# Substitutions in an antibody Fv against the DsbD N-terminal domain

The target is a bacterial thiol:disulfide interchange protein containing a DsbD N-terminal domain.

Target sequence: MGRALALLAGCLLLSPTANADLADLLGDRPTILSPQQAFAPQLVAGADGRLQVQFRIAPGHYLYRDRLQLTDATGAPLQAELPPGDVYDDPEFGRVAVLRGDQNIHLPVPARPGAAIGLRYQGCAQDRLCYAPVSVQLQLPE

Starting Fv, numbered sequentially along each chain: VH: QITLKESGPTLVKPTQTLTLTCTFSGFSLSTTRFEVSWIRQPPGKALEWLALIPWSDDKFNNPSLKSRLTVTKDTSKNQVVLTMTNMDPVDTATYYCARLKWDGSFAYWGQGTLVTVSS VL: DIQMTQSPSSLSTSVGDRVTITCRASQGIQSDLAWYQQKPGKAPKLLIYEASSLESGVASRFSGSGSGTDFTFTISSLQPEDVATYFCQQLLWSSSTFGQGTKLEIK

This is the structural model for those sequences.
Amino acid sequence: MGRALALLAGCLLLSPTANADLADLLGDRPTILSPQQAFAPQLVAGADGRLQVQFRIAPGHYLYRDRLQLTDATGAPLQAELPPGDVYDDPEFGRVAVLRGDQNIHLPVPARPGAAIGLRYQGCAQDRLCYAPVSVQLQLPE
Amino acid sequence: QITLKESGPTLVKPTQTLTLTCTFSGFSLSTTRFEVSWIRQPPGKALEWLALIPWSDDKFNNPSLKSRLTVTKDTSKNQVVLTMTNMDPVDTATYYCARLKWDGSFAYWGQGTLVTVSS
Amino acid sequence: DIQMTQSPSSLSTSVGDRVTITCRASQGIQSDLAWYQQKPGKAPKLLIYEASSLESGVASRFSGSGSGTDFTFTISSLQPEDVATYFCQQLLWSSSTFGQGTKLEIK
Repeated sequence: MGRALALLAGCLLLSPTANADLADLLGDRPTILSPQQAFAPQLVAGADGRLQVQFRIAPGHYLYRDRLQLTDATGAPLQAELPPGDVYDDPEFGRVAVLRGDQNIHLPVPARPGAAIGLRYQGCAQDRLCYAPVSVQLQLPE
Repeated sequence: QITLKESGPTLVKPTQTLTLTCTFSGFSLSTTRFEVSWIRQPPGKALEWLALIPWSDDKFNNPSLKSRLTVTKDTSKNQVVLTMTNMDPVDTATYYCARLKWDGSFAYWGQGTLVTVSS
Repeated sequence: DIQMTQSPSSLSTSVGDRVTITCRASQGIQSDLAWYQQKPGKAPKLLIYEASSLESGVASRFSGSGSGTDFTFTISSLQPEDVATYFCQQLLWSSSTFGQGTKLEIK
């Protein structure tokens, strides 16, 4: 006389599915990311007490290095320390420097609570499309 | 010199499918990065963006027109094609194709073609 | 969607006058705005891009200014050939929105 009790103790963190049919509505290609998703700019305080802009550039995406524009809270241009990037033969702009992957842009601005800057950036999803320039204001928490 | 030209029927009956072709000169769809839109203008009204086709196989349609729009390209013929199903008299408009400039503005336009939808 | 509201809807003025047309965006768009001229039966012609940059081959009497939500298009001295409809365009990364237009006439 055998009794088998199977106790399944699987606790998986299930991510909520936003839309199960989204892939079918967009066809069989990966969804084109928005510029905010593709480049994910964020303002942070650097270890040196100054502001940094961090980009998390998604795979298959790149930013035009020399089209980055940074401004202070009054709209005046800021000098930023730009990474060197990679040379790329761009069909529109010729030989240009592009940024890929995670990037930190150092700014000569103290990282005070509530500090804000203006950022304009432009990039592409390689072999899919190039985005129009995006302008955004970034701010540290209070 | 870059030019775009729309071609297709000028009169369509309600419920029929409209097919418009945009033909390009002065650059090649097979060797040039491009982004092209279809735009329409009802008589006396504002321009309405319909669809965007980049050089890739991606396509973006105006969501207010739901699934009525299909856009395709034939790079060997230097053509982009708009197909719009279930035409209605409210779809009477001049239809344009236009090429985007790097900043997203439209620097190059076709001459436009008036499509009238009536019995 | 961002709505673009132009003002005025029509304008009648004299040769040599300064013309001002405005566009308001329903939310901030920084400088992502273009201005077009459209003559009857013709395709639109790009005049101004990035709110204030003059397109190549466009007369210097045309100008644009503004940022954020309020934008202004100016003709410094109206010429007879400037009779047209003028409209603005806001750009999104995959789409765009057009103003309803301002019809400009000469008295």

All structures and effects described here come from comparing computed models of the complex, and none is measured.

## Heavy W102G

Heavy W102G is predicted to be harmful. In the starting design, this CDR-H3 tryptophan rests against target F93 and P133, while its backbone hydrogen bonds to target Q122. With glycine, the Fv cannot be placed reliably, probably because the broad ring covering that nonpolar patch is gone.

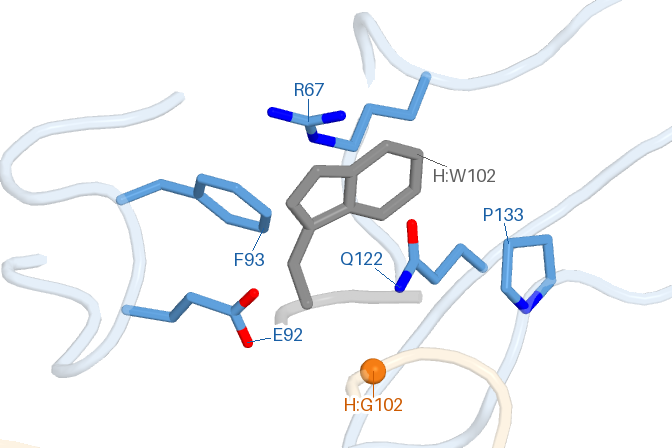
Heavy W102G is shown near target F93, Q122 and P133, with the old side chain in gray, the new residue in orange and target residues in blue. Each close-up shows one of several predicted models, with close polar atoms joined by dashes; a bond that most other predictions lack is treated as absent in the text.

## Heavy D58Q + heavy W102A

The modelled interface deteriorates with heavy D58Q + heavy W102A. Heavy D58, in CDR-H2, forms salt bridges with target R29 and R128 and lies against target I32. Glutamine removes that charge, and alanine removes the CDR-H3 ring. The binding mode becomes uncertain, and either loss could contribute.

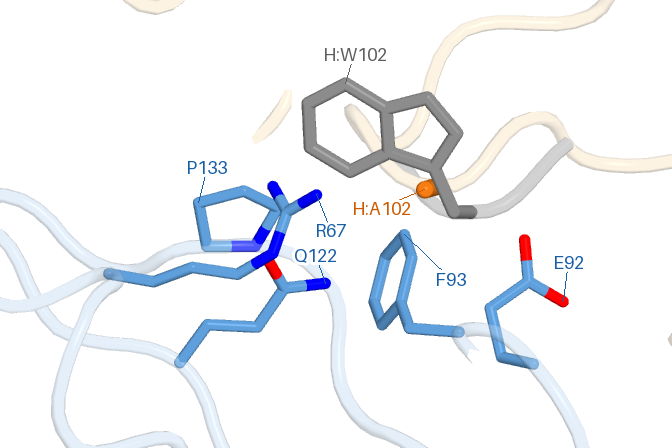
Heavy W102A is shown with target F93, Q122 and P133.

## Heavy E35R

Heavy E35R is expected to reduce affinity. The CDR-H1 glutamate hydrogen bonds to the backbone of target C130. Arginine is longer and donates hydrogen bonds where glutamate accepts them, so it plausibly cannot fill this role, although the variant gives no dependable structure to check.

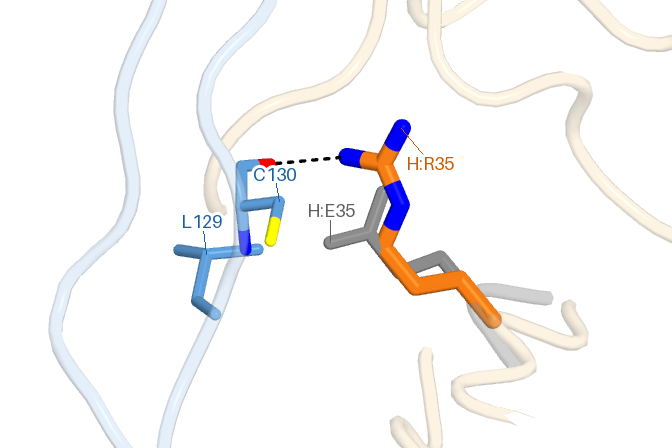
Heavy E35R appears beside target L129 and C130.

## Heavy S56D + heavy D103G

Together, heavy S56D + heavy D103G are predicted to be harmful. Heavy S56, in CDR-H2, sits against target R128 and hydrogen bonds to its backbone, whereas heavy D103, in CDR-H3, only grazes target A132 and P133. The variant has no well-defined placement. Aspartate may be unable to replace the serine hydroxyl, or glycine may loosen CDR-H3.

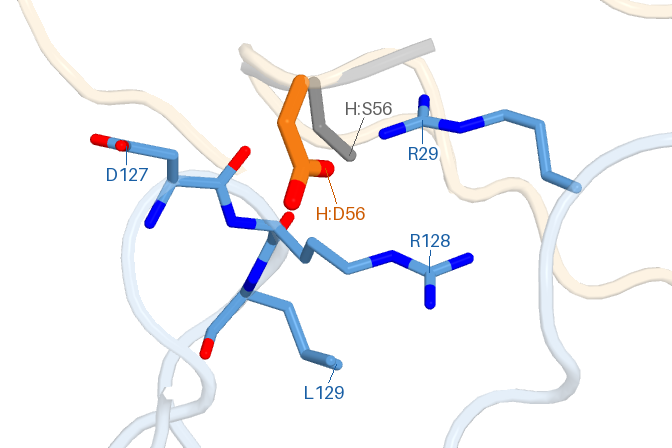
Heavy S56D is overlaid on the earlier design's pose, near target R29 and R128.

## Heavy D57G + heavy W102G

Lower affinity is expected from heavy D57G + heavy W102G. Heavy D57, in CDR-H2, makes only marginal contact with target R29. The Fv again lacks a reliable position, as it does with heavy W102G alone, so the result says little about heavy D57G. The starting design remains the best design so far.

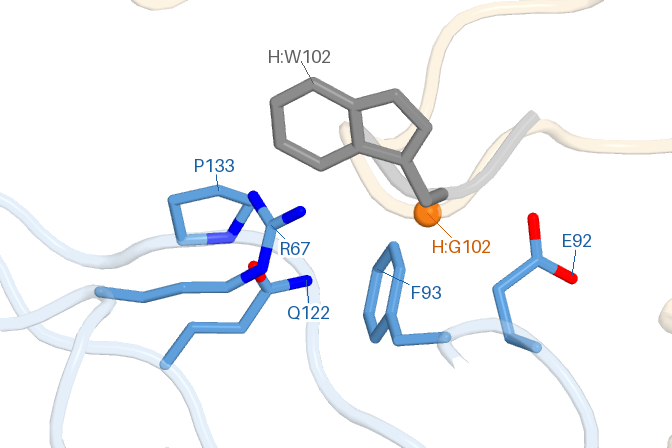
Heavy W102G is overlaid on the earlier design's pose, with target F93, Q122 and P133.

## Heavy P54Y + light S31R

The modelled interface improves with heavy P54Y + light S31R. In CDR-H2, tyrosine lies against target L129 as proline did, perhaps offering the leucine more surface. In CDR-L1, serine has no lasting contact, and the arginine replacing it approaches target R120, a normally unfavorable meeting of like charges.

Elsewhere, heavy R33 gives up target Y64, D90 and C130 for a salt bridge with target D127. The heavy S56 backbone gains a hydrogen bond to target R29, and heavy W102 settles against target Q122. Neither substitution can be credited alone, and both are carried forward.

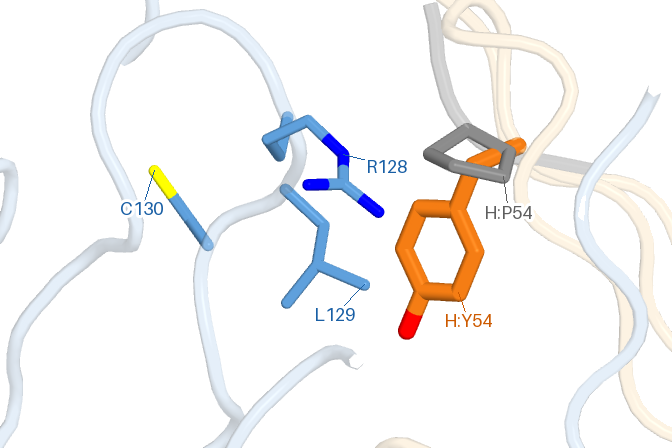
Heavy P54Y is shown with target R128, L129 and C130.

## Light L91I

Light L91I is predicted to be harmless, with no clear gain. The CDR-L3 leucine has no persistent target contact, and isoleucine, equally large but differently branched, just brushes target A132. The substitution is not kept here.

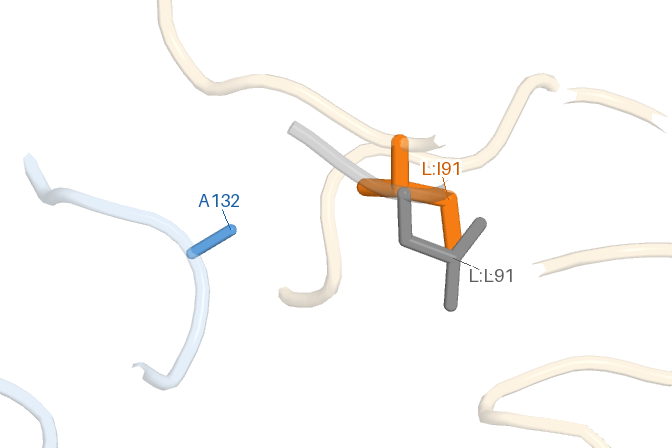
Light L91I appears next to target A132.

## Heavy D57G

On its own, heavy D57G is expected to enhance affinity. Glycine skims target R29 much as aspartate did, so direct contact does not explain the gain. Heavy R33, however, trades target D127 for its original salt bridge with target D90 and adds a hydrogen bond to target Y62, while heavy W55 also leaves target D127.

Glycine's backbone freedom may let the loops settle differently. The substitution is carried forward, and its earlier pairing with heavy W102G probably suffered from the missing tryptophan.

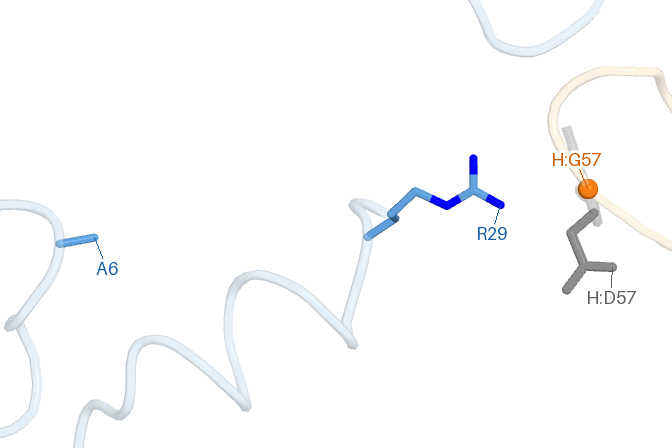
Heavy D57G is shown with target A6 and R29.

## Heavy W55F + heavy R99Y

With heavy W55F + heavy R99Y, the modelled interface deteriorates. The CDR-H2 tryptophan covers target R128 and L129, whereas the smaller phenylalanine meets target D127 and R128 and misses the leucine. Heavy R33 also loses target Y62 and D90. Heavy position 99, in CDR-H3, makes no sustained target contact with either side chain, but an indirect effect is possible.

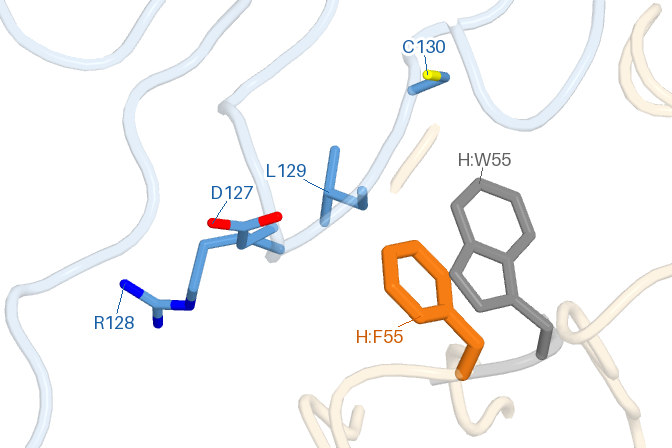
Heavy W55F appears alongside target D127, R128, L129 and C130.

## Heavy R33Y + heavy S56K

Heavy R33Y + heavy S56K is predicted to be very harmful. Heavy R33, in CDR-H1, pairs with target D90, hydrogen bonds to target Y62 and leans on target P91. Tyrosine cannot supply its charge, and lysine would put a long, positive side chain beside target R29 and R128, where serine forms hydrogen bonds. No trustworthy arrangement emerges, and the two effects cannot be separated.

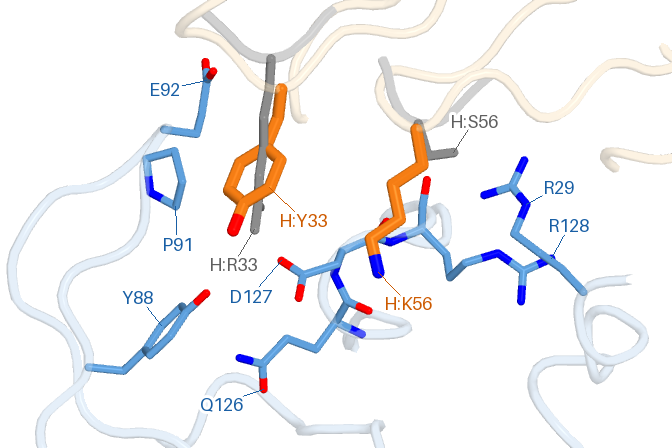
Heavy R33Y + heavy S56K is overlaid on the earlier design's pose, near target R29, Y88, P91 and R128.

## Heavy S56E

Heavy S56E is expected to reduce affinity sharply. Serine hydrogen bonds to target R29 through its own backbone and also to the backbone of target R128, while glutamate leaves the complex poorly defined. An acid might seem suited to these arginines, yet variants with aspartate, lysine or glutamate here all fare worse. Only glutamate is tested alone, but the pattern suggests a need for a small, neutral side chain.

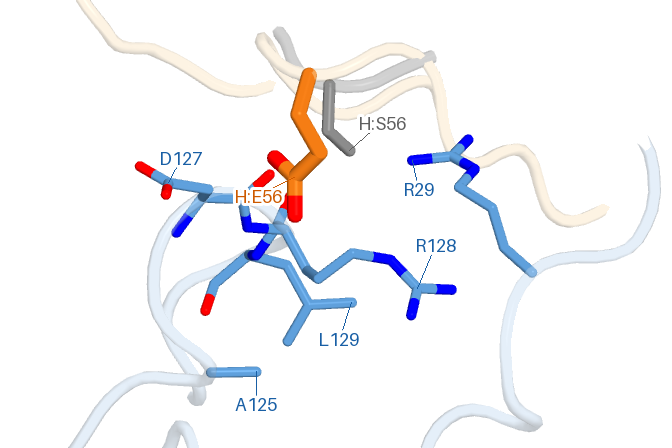
Heavy S56E is overlaid on the earlier design's pose, among target R29, D127, R128 and L129.

## Light L92F

The modelled interface is essentially unchanged by light L92F. Leucine at this CDR-L3 position does not consistently reach the target, and phenylalanine makes only glancing contact with target A132, apparently too little to matter. Leucine stays.

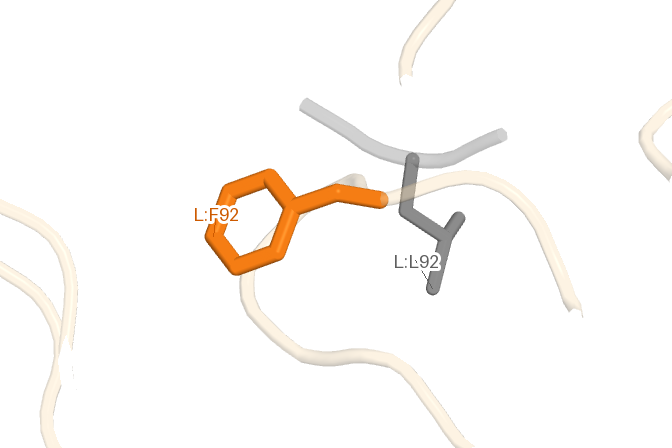
Light L92F is shown with no target residue near enough to draw.

## Light W93V

Light W93V makes the modelled interface deteriorate severely. This CDR-L3 tryptophan spans two stretches of the target, touching I32, S34 and P35 in one and L129 and Y131 in the other. Valine holds none of these contacts, the Fv shifts, and heavy R33 loses target Y62 and D90. Hydrophobic character seems insufficient without the reach of the large ring.

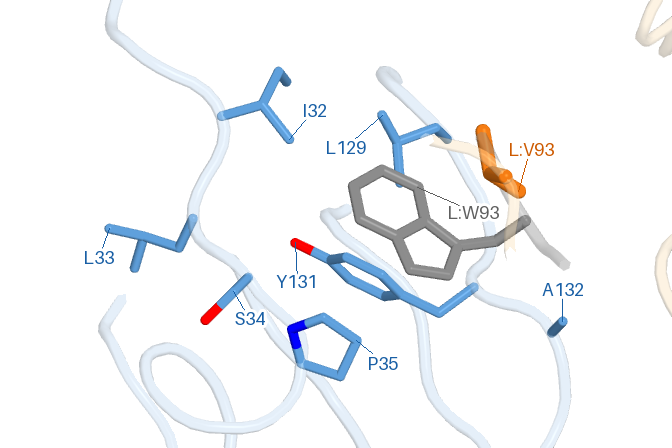
Light W93V is shown with target I32, S34, P35, L129 and Y131.

## Light L91I in the heavy G57 background

Applied to the best design so far, which now includes heavy G57, light L91I is predicted to be helpful. As before, isoleucine just reaches target A132, where leucine has no stable contact. The contacts do not explain the different outcome, though the heavy chain background may matter. Light I91 is carried forward.

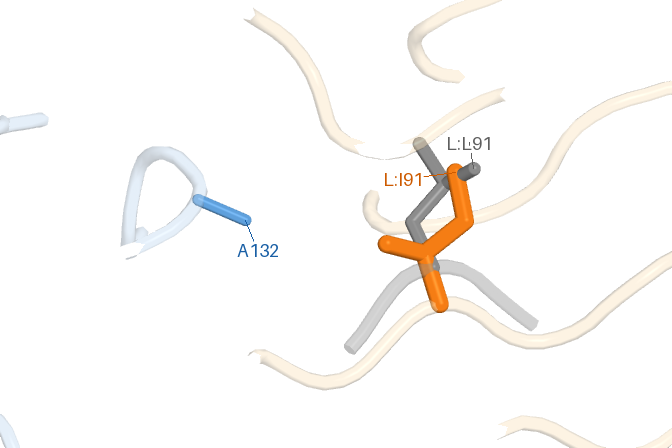
Light L91I is drawn beside target A132.

## Heavy D103M + light E50D

Affinity is expected to fall with heavy D103M + light E50D. Methionine loses the aspartate's faint contact with target A132 and P133. In CDR-L2, light D50 keeps the salt bridge to target R120 but no longer lies against that residue as glutamate did. The salt bridge from light D32 to target R120 also disappears, as does the backbone hydrogen bond from heavy W102 to target Q122. Either substitution could be disturbing its neighbors.

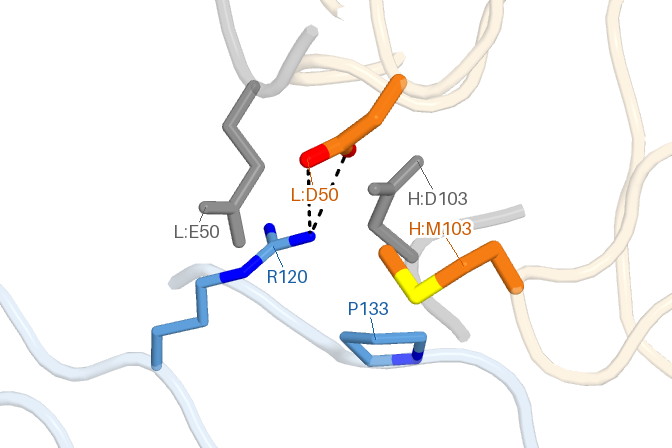
Heavy D103M + light E50D is shown with target R120 and P133.

## Heavy W102Q

The modelled interface deteriorates under heavy W102Q. Glutamine still touches target F93 and adds a hydrogen bond to target E92, but the contact with target P133 and the backbone bond to target Q122 are lost. The new polar interaction apparently does not compensate.

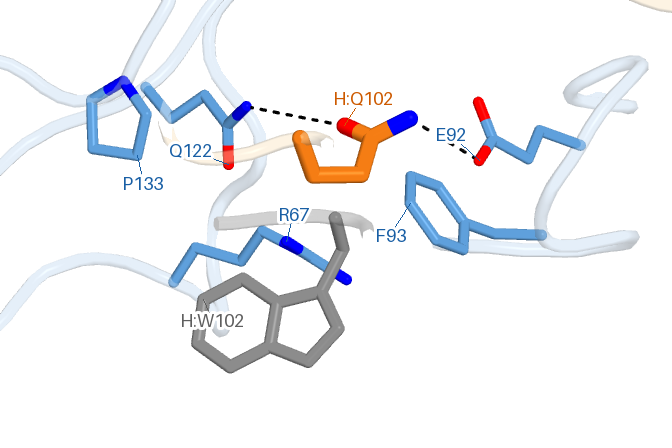
Heavy W102Q appears with target E92, F93, Q122 and P133.

## Heavy W102S

Heavy W102S is predicted to be harmful. Serine preserves the backbone hydrogen bond to target Q122 but reaches neither target F93 nor P133. Elsewhere, heavy K73 gains a salt bridge with target D21, and heavy D58 no longer rests against target R128. Every smaller residue tried at heavy position 102 fares worse, which points to the tryptophan ring itself as important.

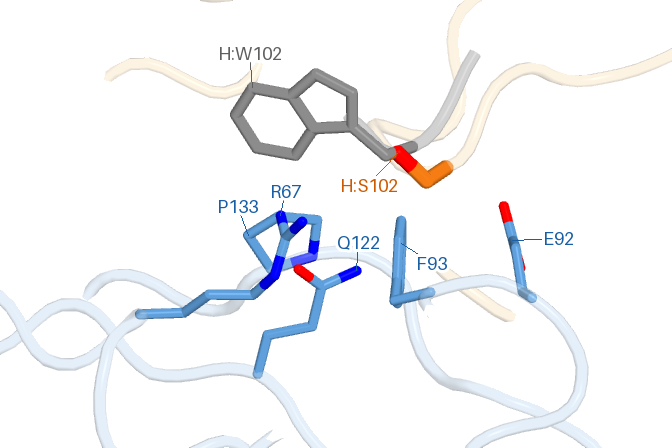
Heavy W102S is shown near target F93, Q122 and P133.

## Heavy P54Y + heavy D57G + light S31R + light L91I

The best design overall carries these four substitutions. Its interface is modelled with confidence and improves greatly on that of the starting design.

Final sequence: VH: QITLKESGPTLVKPTQTLTLTCTFSGFSLSTTRFEVSWIRQPPGKALEWLALIYWSGDKFNNPSLKSRLTVTKDTSKNQVVLTMTNMDPVDTATYYCARLKWDGSFAYWGQGTLVTVSS VL: DIQMTQSPSSLSTSVGDRVTITCRASQGIQRDLAWYQQKPGKAPKLLIYEASSLESGVASRFSGSGSGTDFTFTISSLQPEDVATYFCQQILWSSSTFGQGTKLEIK

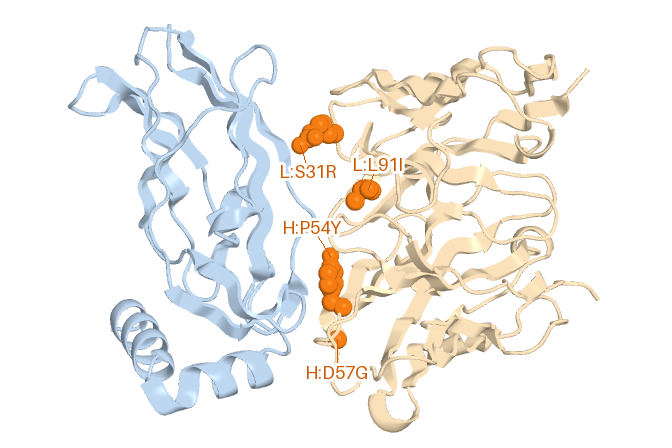
The whole final complex shows the target in pale blue, the binder in pale orange and the side chains that differ from the start as orange spheres.

## What this target wants from a binder

The predictions favor large aromatic side chains on the target's nonpolar patches: heavy W102 on target F93 and P133, and light W93 across target I32 to P35, L129 and Y131. Heavy Y54, W55 and F60 also gather around target L129, though their separate contributions are untested.

Charged partners complete the modelled interface. Heavy R33 meets target D90, heavy D58 meets target R29 and R128, and light D32 and E50 meet target R120. The models also favor a small, neutral serine at heavy 56, glycine at heavy 57 and, in that background, isoleucine at light 91.

The predictions argue most clearly against shrinking heavy W102 or light W93, placing a charged side chain at heavy 56, or reversing the charge at heavy 35. Replacing heavy R33, W55 or D58 or shortening light E50 also looks risky, although that evidence comes only from paired substitutions.